# Shaping a nanobody against a bdelloid ubiquitin-like domain

The target is a ubiquitin-like domain-containing protein from bdelloid rotifers, possibly represented by just one domain. Its binding site spans strands, helical segments and loops.

Target sequence: MVKVWVQCDKNTSEKIKIGPDSDIDDLKQKIFGKADKGKYQATYKGHVLRPSAKVPQDTTDETSIIFSKIGDGPTPGL

Starting nanobody: QVQLQESGGGLVQAGGSLRLSCAASGNTDDIYSMGWYRQAPGKEREFVAAILLRTRTDYADSVKGRFTISRDNAKNTVYLQMNSLKPEDTAVYYCASIGNDYWGQGTQVTVSS

Folding the sequences together gives this model.
């Protein structure tokens, strides 16, 4: 098991445990459940992470994986 | 290895309030998200409210502004404050750990006119 820093939107980051070979899909399922995981997008260091991407191993409380609900995405031109 | 126990259900008149509690016990360290679901007789179980990653709250449209989900920060206990209750809120209310798929046995809420 490894620990990863995550947050929803601008909320407080949380440290959670996940298997060392987990991808972003596994992480979303752990947080949002199987039915709702597809409603959320993961970003890390300003980049969108694919569901099949491995969970980053270098997260901190100040630099975490950010989940946001799809539909709250970036404004065009940003 | 995780048990969820609901309490606080009962009979209440329309316009009244109830507060449901859900206590989690066992190996709760990996429970990050908790929710409430309900099932009326002859209907499918439906989502009511969730607290996701201990921080984000979501509500079904039918309960927004009337129900409030909250969490005891020191314990793995989640609450559902139900105000302005309506007969259509009558159901068995289930607590669940989201992502882990643990479920309580349910607590009956009956709202009479």
């Amino acid at each position: 098991m490894v620990k990863v820093w995550v947050q929803c939107d601008k909320n407080t980051s949380e440290k959670i445990k996940i298997g060392p070979d987990s991808d972003i899909d596994d992480l979303k399922q752990k947080i949002f459940g199987k039915a709702d995981k597809g409603k959320y997008q993961a970003t890390y260091k300003g980049h969108v992470l694919r569901p099949s991407a491995k969970v980053p191993q270098d997260t901190t409380d100040e630099t975490s994986i950010i989940f946001s609900k799809i539909g709250d995405g970036p404004t065009p031109g940003l | 290895q995780v048990q969820l126990q609901e309490s606080g259900g009962g009979l209440v008149q329309a316009g009244g309030s109830l507060r449901l509690s859900c206590a989690a016990s066992g190996n709760t360290d990996d429970i990050y998200s908790m929710g409430w679901y309900r099932q009326a007789p002859g209907k499918e179980r439906e989502f009511v409210a969730a607290i996701l990653l201990r921080t984000r709250t979501d509500y079904a449209d039918s309960v927004k502004g009337r129900f409030t989900i909250s969490r005891d920060n020191a314990k793995n206990t989640v609450y559902l404050q139900m105000n302005s209750l309506k007969p259509e809120d009558t159901a068995v209310y289930y607590c669940a750990s989201i992502g882990n798929d643990y479920w309580g046995q349910g607590t009956q809420v009956t709202v009479s006119s």

Each reported effect rests on how a predictive model rates the interface, so structures and outcomes alike are computed, not measured. Numbering is sequential along each chain, with no antibody scheme. Every step mutates the nanobody's best version so far, the incumbent, and is compared with it.

## p.Asp30Phe

What happens when an acid in CDR1 becomes aromatic?

Result: The variant is inferior by the score. Binder Asp30 forms a salt bridge with target Lys17, whereas phenylalanine only rests against Lys17 and Met1. Binder Leu53 also loses contact with target Glu14. Packing seems a poor substitute for the charge pair.

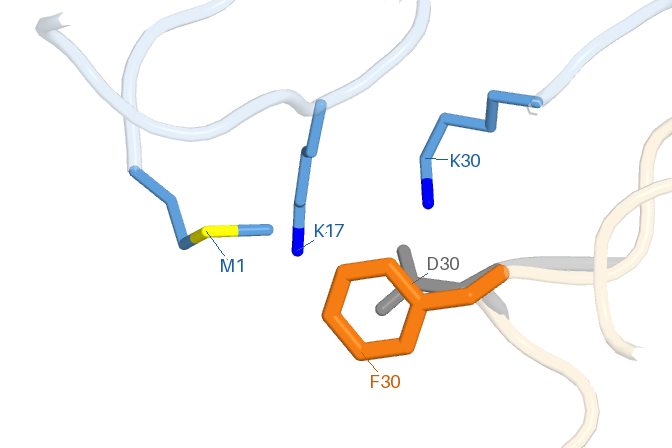
The p.Asp30Phe mutation, with the old side chain gray, the new one orange, and target Met1, Lys17 and Lys30 blue. Only one of the repeated predictions is pictured each time, with dashes for its possible hydrogen bonds; only those that persist from model to model count as bonds in the text.

## p.Gly99Phe

How does a large ring fare in place of this CDR3 glycine?

Result: It comes out far behind in the prediction. Glycine only grazes target Gln29, Lys30 and Gly33, while phenylalanine presses against the first two. Added contact brings no reward, perhaps because space beside this helix is tight.

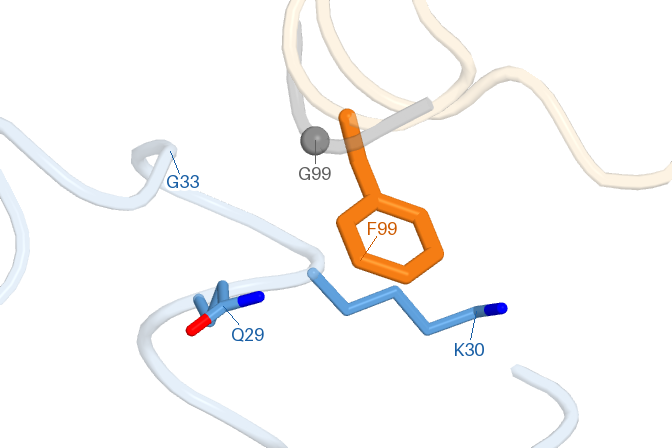
The p.Gly99Phe mutation beside target Gln29, Lys30 and Gly33.

## p.Asp58His

What does histidine do at this CDR2 position?

Result: It is expected to hurt considerably. Binder Asp58 hydrogen-bonds to target Tyr40; histidine loses that bond and merely brushes target Lys69. The acid may suit these positively charged surroundings better.

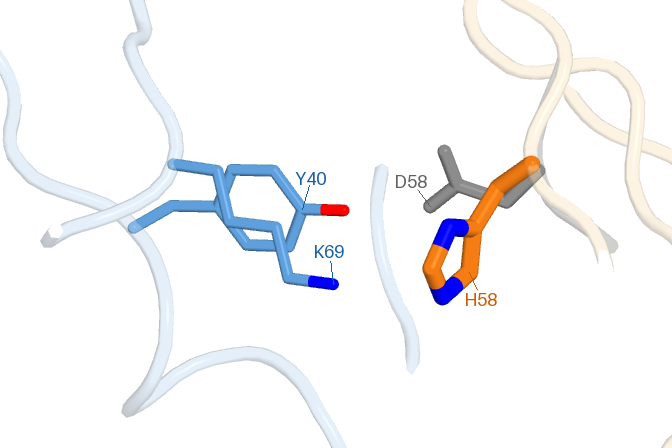
The p.Asp58His mutation near target Tyr40 and Lys69.

## p.Tyr32Asp

What follows from exchanging the CDR1 tyrosine for an acid?

Result: The variant falls behind in the prediction. Binder Tyr32 lies against target Ile16 and Lys30 and hydrogen-bonds to the Lys17 backbone. Aspartate still touches Ile16 and forms a salt bridge with Lys30, but loses the backbone bond.

Binder Asp29 also pairs with target Lys17, and binder Asp30 gains a backbone hydrogen bond with target Lys30. These additions apparently cannot replace the tyrosine.

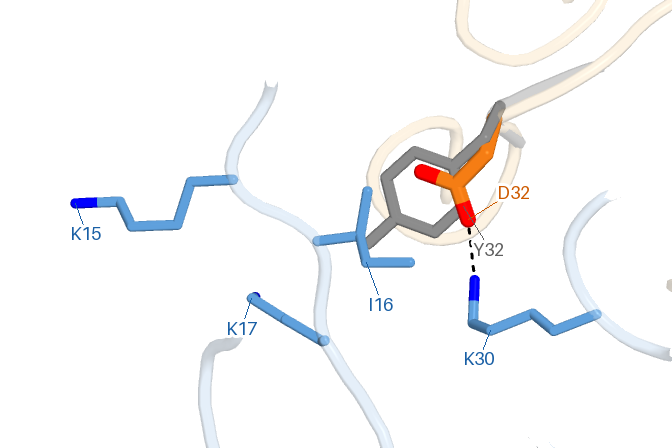
The p.Tyr32Asp mutation among target Lys15, Ile16, Lys17 and Lys30.

## p.Arg54Tyr

How does tyrosine compare with arginine here in CDR2?

Result: Tyrosine is superior by the score, giving a new incumbent. Arginine both packs against target Glu14 and forms a salt bridge with it; tyrosine keeps just the packing. Elsewhere, binder Asp29 pairs with target Lys17, and binder Thr55 stops packing against target Asn11. The contacts do not clearly explain the gain, though the Glu14 salt bridge looks dispensable.

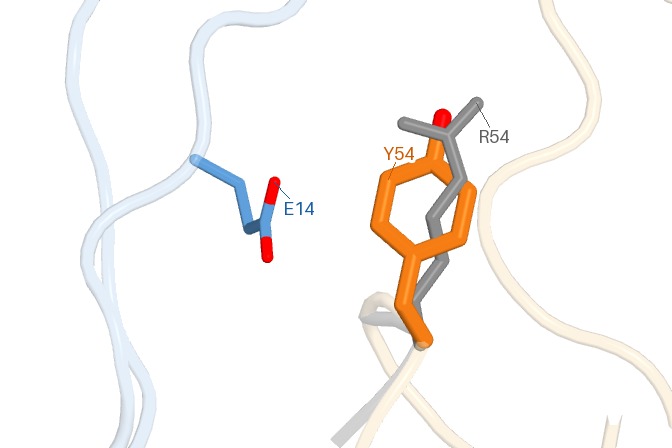
The p.Arg54Tyr mutation next to target Glu14.

## p.Arg56Phe/p.Ile98Ala

What comes of a ring in CDR2 together with a shorter side chain in CDR3?

Result: The pair is expected to hurt. Binder Arg56 touches target Cys8 and forms salt bridges with Asp9 and Asp72, while sitting near the like-charged Lys69. Phenylalanine instead packs against Cys8, Asp9 and Asn11. Alanine gives up the contact of binder Ile98 with target Phe32.

Other binder residues gain contacts with target Asp36, Tyr40 and Lys69, while the Asp29 salt bridge and Leu53's contact with target Glu14 disappear. Losing hydrophobic cover on Phe32 could be the cost, but neither mutation is tested alone.

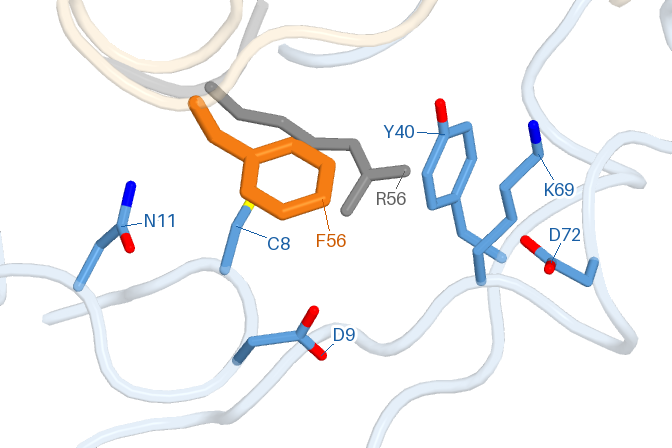
The p.Arg56Phe mutation with target Cys8, Asp9, Asn11, Tyr40, Lys69 and Asp72.

## p.Leu52Tyr

What is the effect of enlarging this CDR2 leucine to tyrosine?

Result: The design is inferior by the score. Leucine touches target Phe32, and tyrosine reaches target Ile31 as well. However, three binder–target contacts vanish: Asp29 with Lys17, Leu53 with Glu14, and Asp58 with Tyr40. In this setting the ring may unsettle its neighbors.

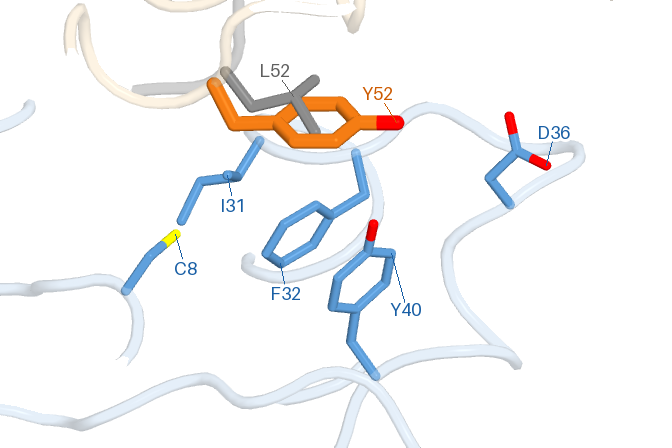
The p.Leu52Tyr mutation near target Cys8, Ile31, Phe32, Asp36 and Tyr40.

## p.Tyr32Phe

What happens when the CDR1 tyrosine loses its hydroxyl?

Result: The variant comes out far behind in the prediction. The ring still lies against target Ile16 and Lys30, but the hydrogen bond to the Lys17 backbone is gone. Binder Thr55 regains packing with target Asn11, and binder Leu53 leaves target Glu14. Aspartate at position 32 loses the same bond, which suggests that the hydroxyl is an important anchor.

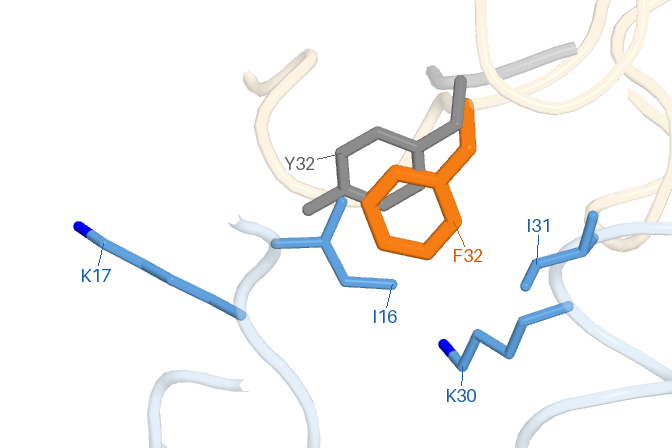
The p.Tyr32Phe mutation with target Ile16, Lys17, Lys30 and Ile31.

## p.Tyr32Asp/p.Gly99Arg

How do an acid in CDR1 and a base in CDR3 fare together?

Result: They are expected to hurt severely. The model finds no reliable binding arrangement, so new contacts cannot be described. The pair removes the tyrosine's backbone bond and puts a long, positive side chain where glycine skirts target Lys30. Either could contribute.

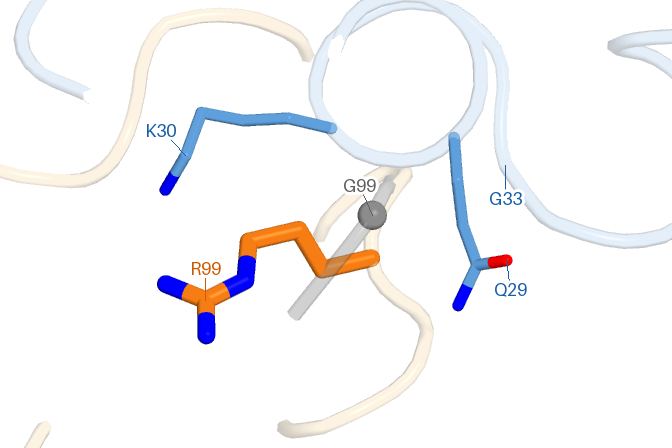
The p.Gly99Arg mutation, overlaid on the earlier design's pose, with target Gln29, Lys30 and Gly33.

## p.Asp29Ser/p.Asp30Glu

What if one CDR1 acid is removed and its neighbor lengthened?

Result: The prediction is roughly level, and the incumbent stays. Serine loses the salt bridge from binder Asp29 to target Lys17. Binder Asp30 only skims the target in this incumbent, whereas glutamate rests against Lys17 and pairs with Lys30. One charge pair may offset the other.

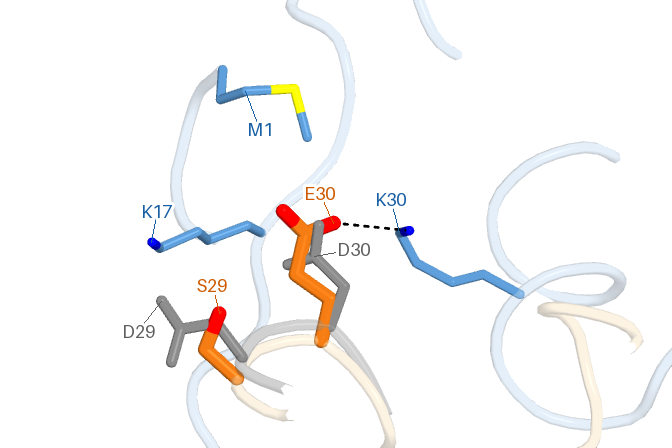
The p.Asp29Ser/p.Asp30Glu mutations near target Met1, Lys17 and Lys30.

## p.Asp30Gln/p.Gly99His

What does an amide in CDR1 do alongside histidine in CDR3?

Result: The combination is far inferior by the score. Both original residues touch the target only lightly, yet the variant cannot be placed with confidence. Crowding at binder position 99 would fit the earlier substitutions there, but the lost charge at position 30 may also matter.

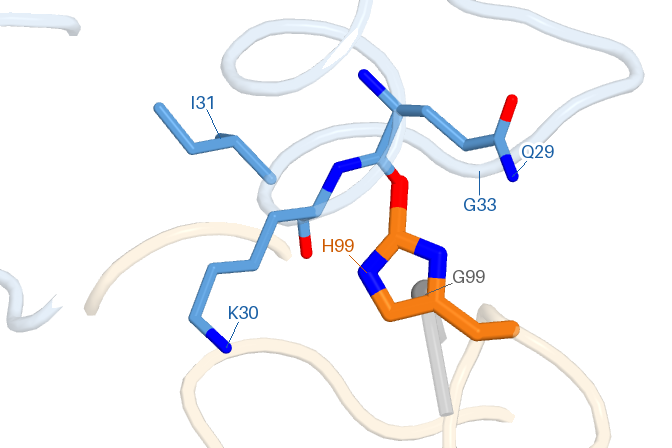
The p.Gly99His mutation beside target Gln29, Lys30, Ile31 and Gly33.

## p.Asp30Ala/p.Thr55Arg

How does the design respond to alanine in CDR1 and arginine in CDR2?

Result: It drops far behind in the prediction, with no dependable pose. The mutations remove an acid near the target's lysines and the threonine that hydrogen-bonds to target Asn11. Their separate effects are unknown.

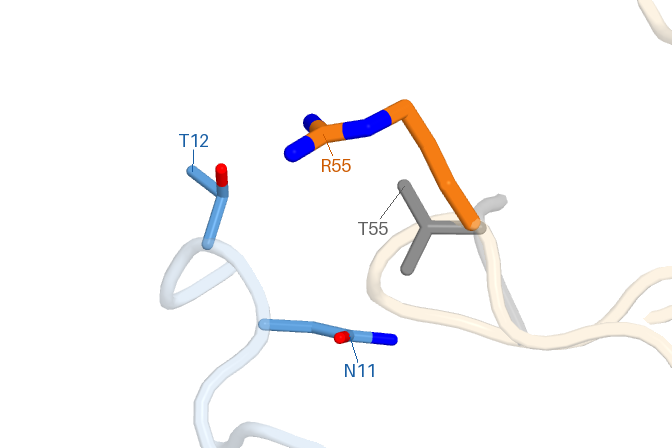
The p.Thr55Arg mutation, overlaid on the earlier design's pose, with target Asn11 and Thr12.

## p.Asp29Pro

What does proline do at this CDR1 position?

Result: It is expected to hurt greatly. The salt bridge to target Lys17 disappears, and proline makes no lasting contact. Serine loses that bridge with little net effect, albeit alongside Glu30, so proline's restricted backbone may be an additional problem for the loop.

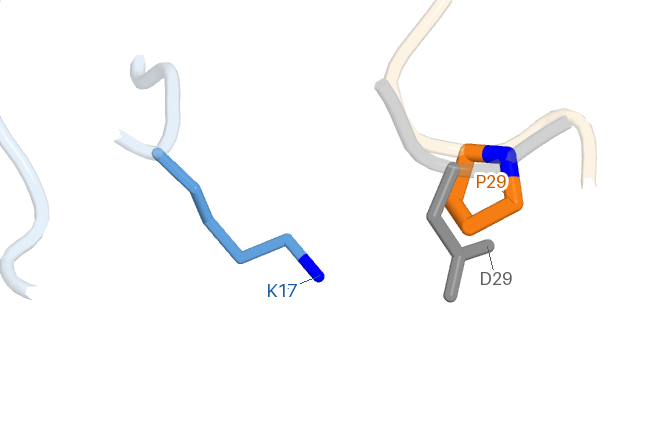
The p.Asp29Pro mutation near target Lys17.

## p.Arg56Tyr

What happens when tyrosine replaces the remaining arginine at the CDR2 interface?

Result: The variant comes out ahead in the prediction and becomes the incumbent. Tyrosine keeps the packing against target Cys8 and gives up the salt bridges to Asp9 and Asp72. Binder Asp29 and Asp58 also lose their bonds to target Lys17 and Tyr40, respectively.

Relief of the repulsion from target Lys69 may outweigh these losses. Phenylalanine removes that charge too, but it lacks the hydroxyl and its step includes p.Ile98Ala.

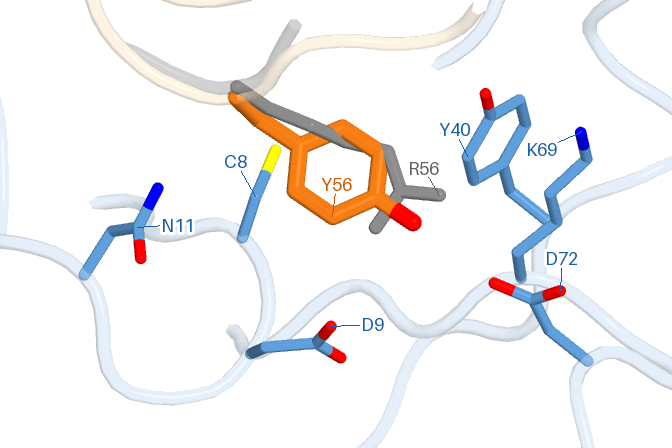
The p.Arg56Tyr mutation with target Cys8, Asp9, Asn11, Tyr40, Lys69 and Asp72.

## p.Ile31Phe/p.Leu52Tyr

How does tyrosine at position 52 fare when paired with phenylalanine in CDR1?

Result: The pair is superior by the score and is carried forward. Binder position 31 has no stable target contact before or after. Binder Tyr52 covers target Ile31, Phe32 and Tyr40, where leucine reaches only Phe32. Binder Asn100 gains a hydrogen bond to target Lys30, while binder Leu53 leaves target Glu14.

Since p.Leu52Tyr alone is unfavorable earlier, context seems to matter. Binder Phe31, the newly acquired Tyr56, or both could make the difference.

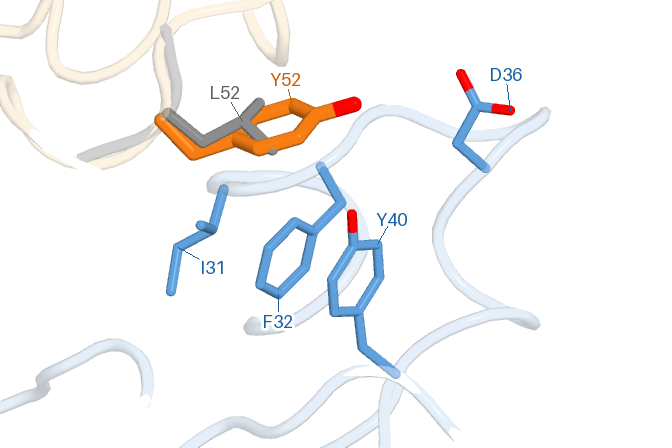
The p.Leu52Tyr mutation with target Ile31, Phe32, Asp36 and Tyr40.

## p.Tyr52Arg/p.Asn100Asp

What comes of introducing charges in both CDR2 and CDR3?

Result: The design is far inferior by the score. Arginine touches target Phe32, hydrogen-bonds to its backbone and pairs with Asp36, but abandons the tyrosine's contacts with target Ile31 and Tyr40. Aspartate turns binder Asn100's hydrogen bond with target Lys30 into a salt bridge. The new charge pairs may not repay the lost packing, though the two mutations cannot be judged separately.

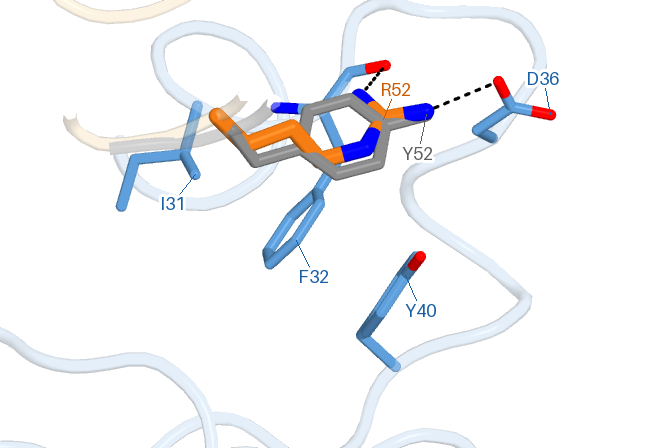
The p.Tyr52Arg mutation with target Ile31, Phe32, Asp36 and Tyr40.

## p.Gly99Pro

How does proline compare with the CDR3 glycine?

Result: It is about even by the score, so the incumbent stays. Proline packs against target Lys30, which glycine only grazes, while binder Asn100 loses its hydrogen bond to that lysine. This suggests that bulk, more than lost flexibility, troubles the other substitutions here.

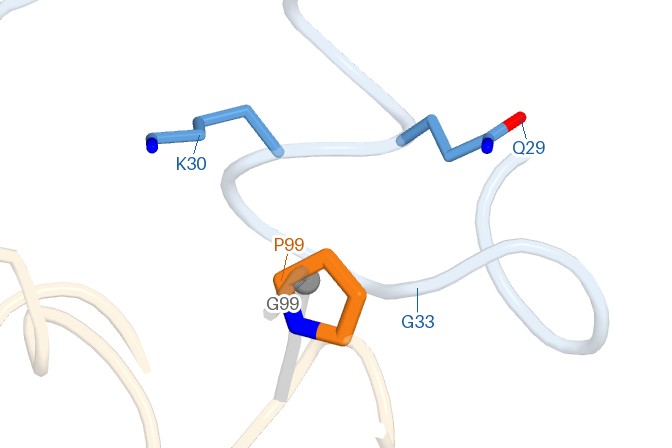
The p.Gly99Pro mutation beside target Gln29, Lys30 and Gly33.

## The final design and the target's preferences

The overall best carries p.Ile31Phe/p.Leu52Tyr/p.Arg54Tyr/p.Arg56Tyr. It comes out far ahead of the start, with a confidently predicted interface.

Final nanobody: QVQLQESGGGLVQAGGSLRLSCAASGNTDDFYSMGWYRQAPGKEREFVAAIYLYTYTDYADSVKGRFTISRDNAKNTVYLQMNSLKPEDTAVYYCASIGNDYWGQGTQVTVSS

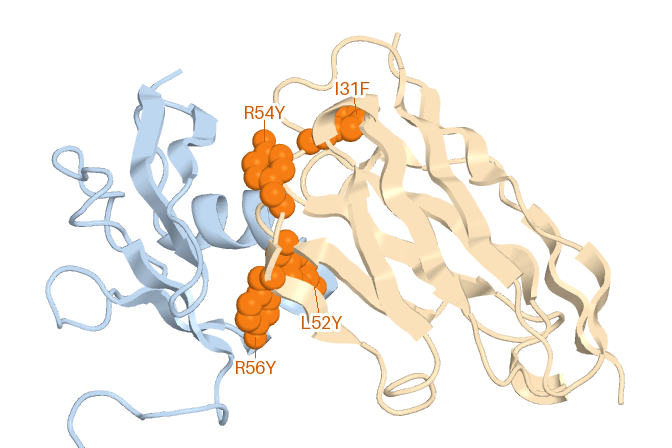
The final complex, with the target pale blue, the binder pale orange, and side chains that differ from the start as orange spheres.

The predictions favor an uncharged, largely aromatic CDR2 surface. Binder Tyr52, Leu53 and Tyr56, with Ile98 from CDR3, cover target Val6, Gln7, Cys8, Ile31, Phe32 and Tyr40, while binder Tyr54 rests against target Glu14. Tyrosine is preferred to arginine at 54 and 56, but its value at 52 depends on context.

They also favor specific polar partners, notably binder Tyr32 bonding to the target Lys17 backbone. In the final model, binder Ser33 bonds to the target Ile31 backbone, Thr55 to target Asn11, and Asn100 to target Lys30. The binder's acids Asp30 and Asp58 pair with target Lys30 and Lys69.

The predictions argue against removing the binder's Tyr32 hydroxyl, putting proline at 29, phenylalanine at 30 or histidine at 58, and trading broad packing for salt bridges. At position 99 they favor a compact residue, glycine or proline.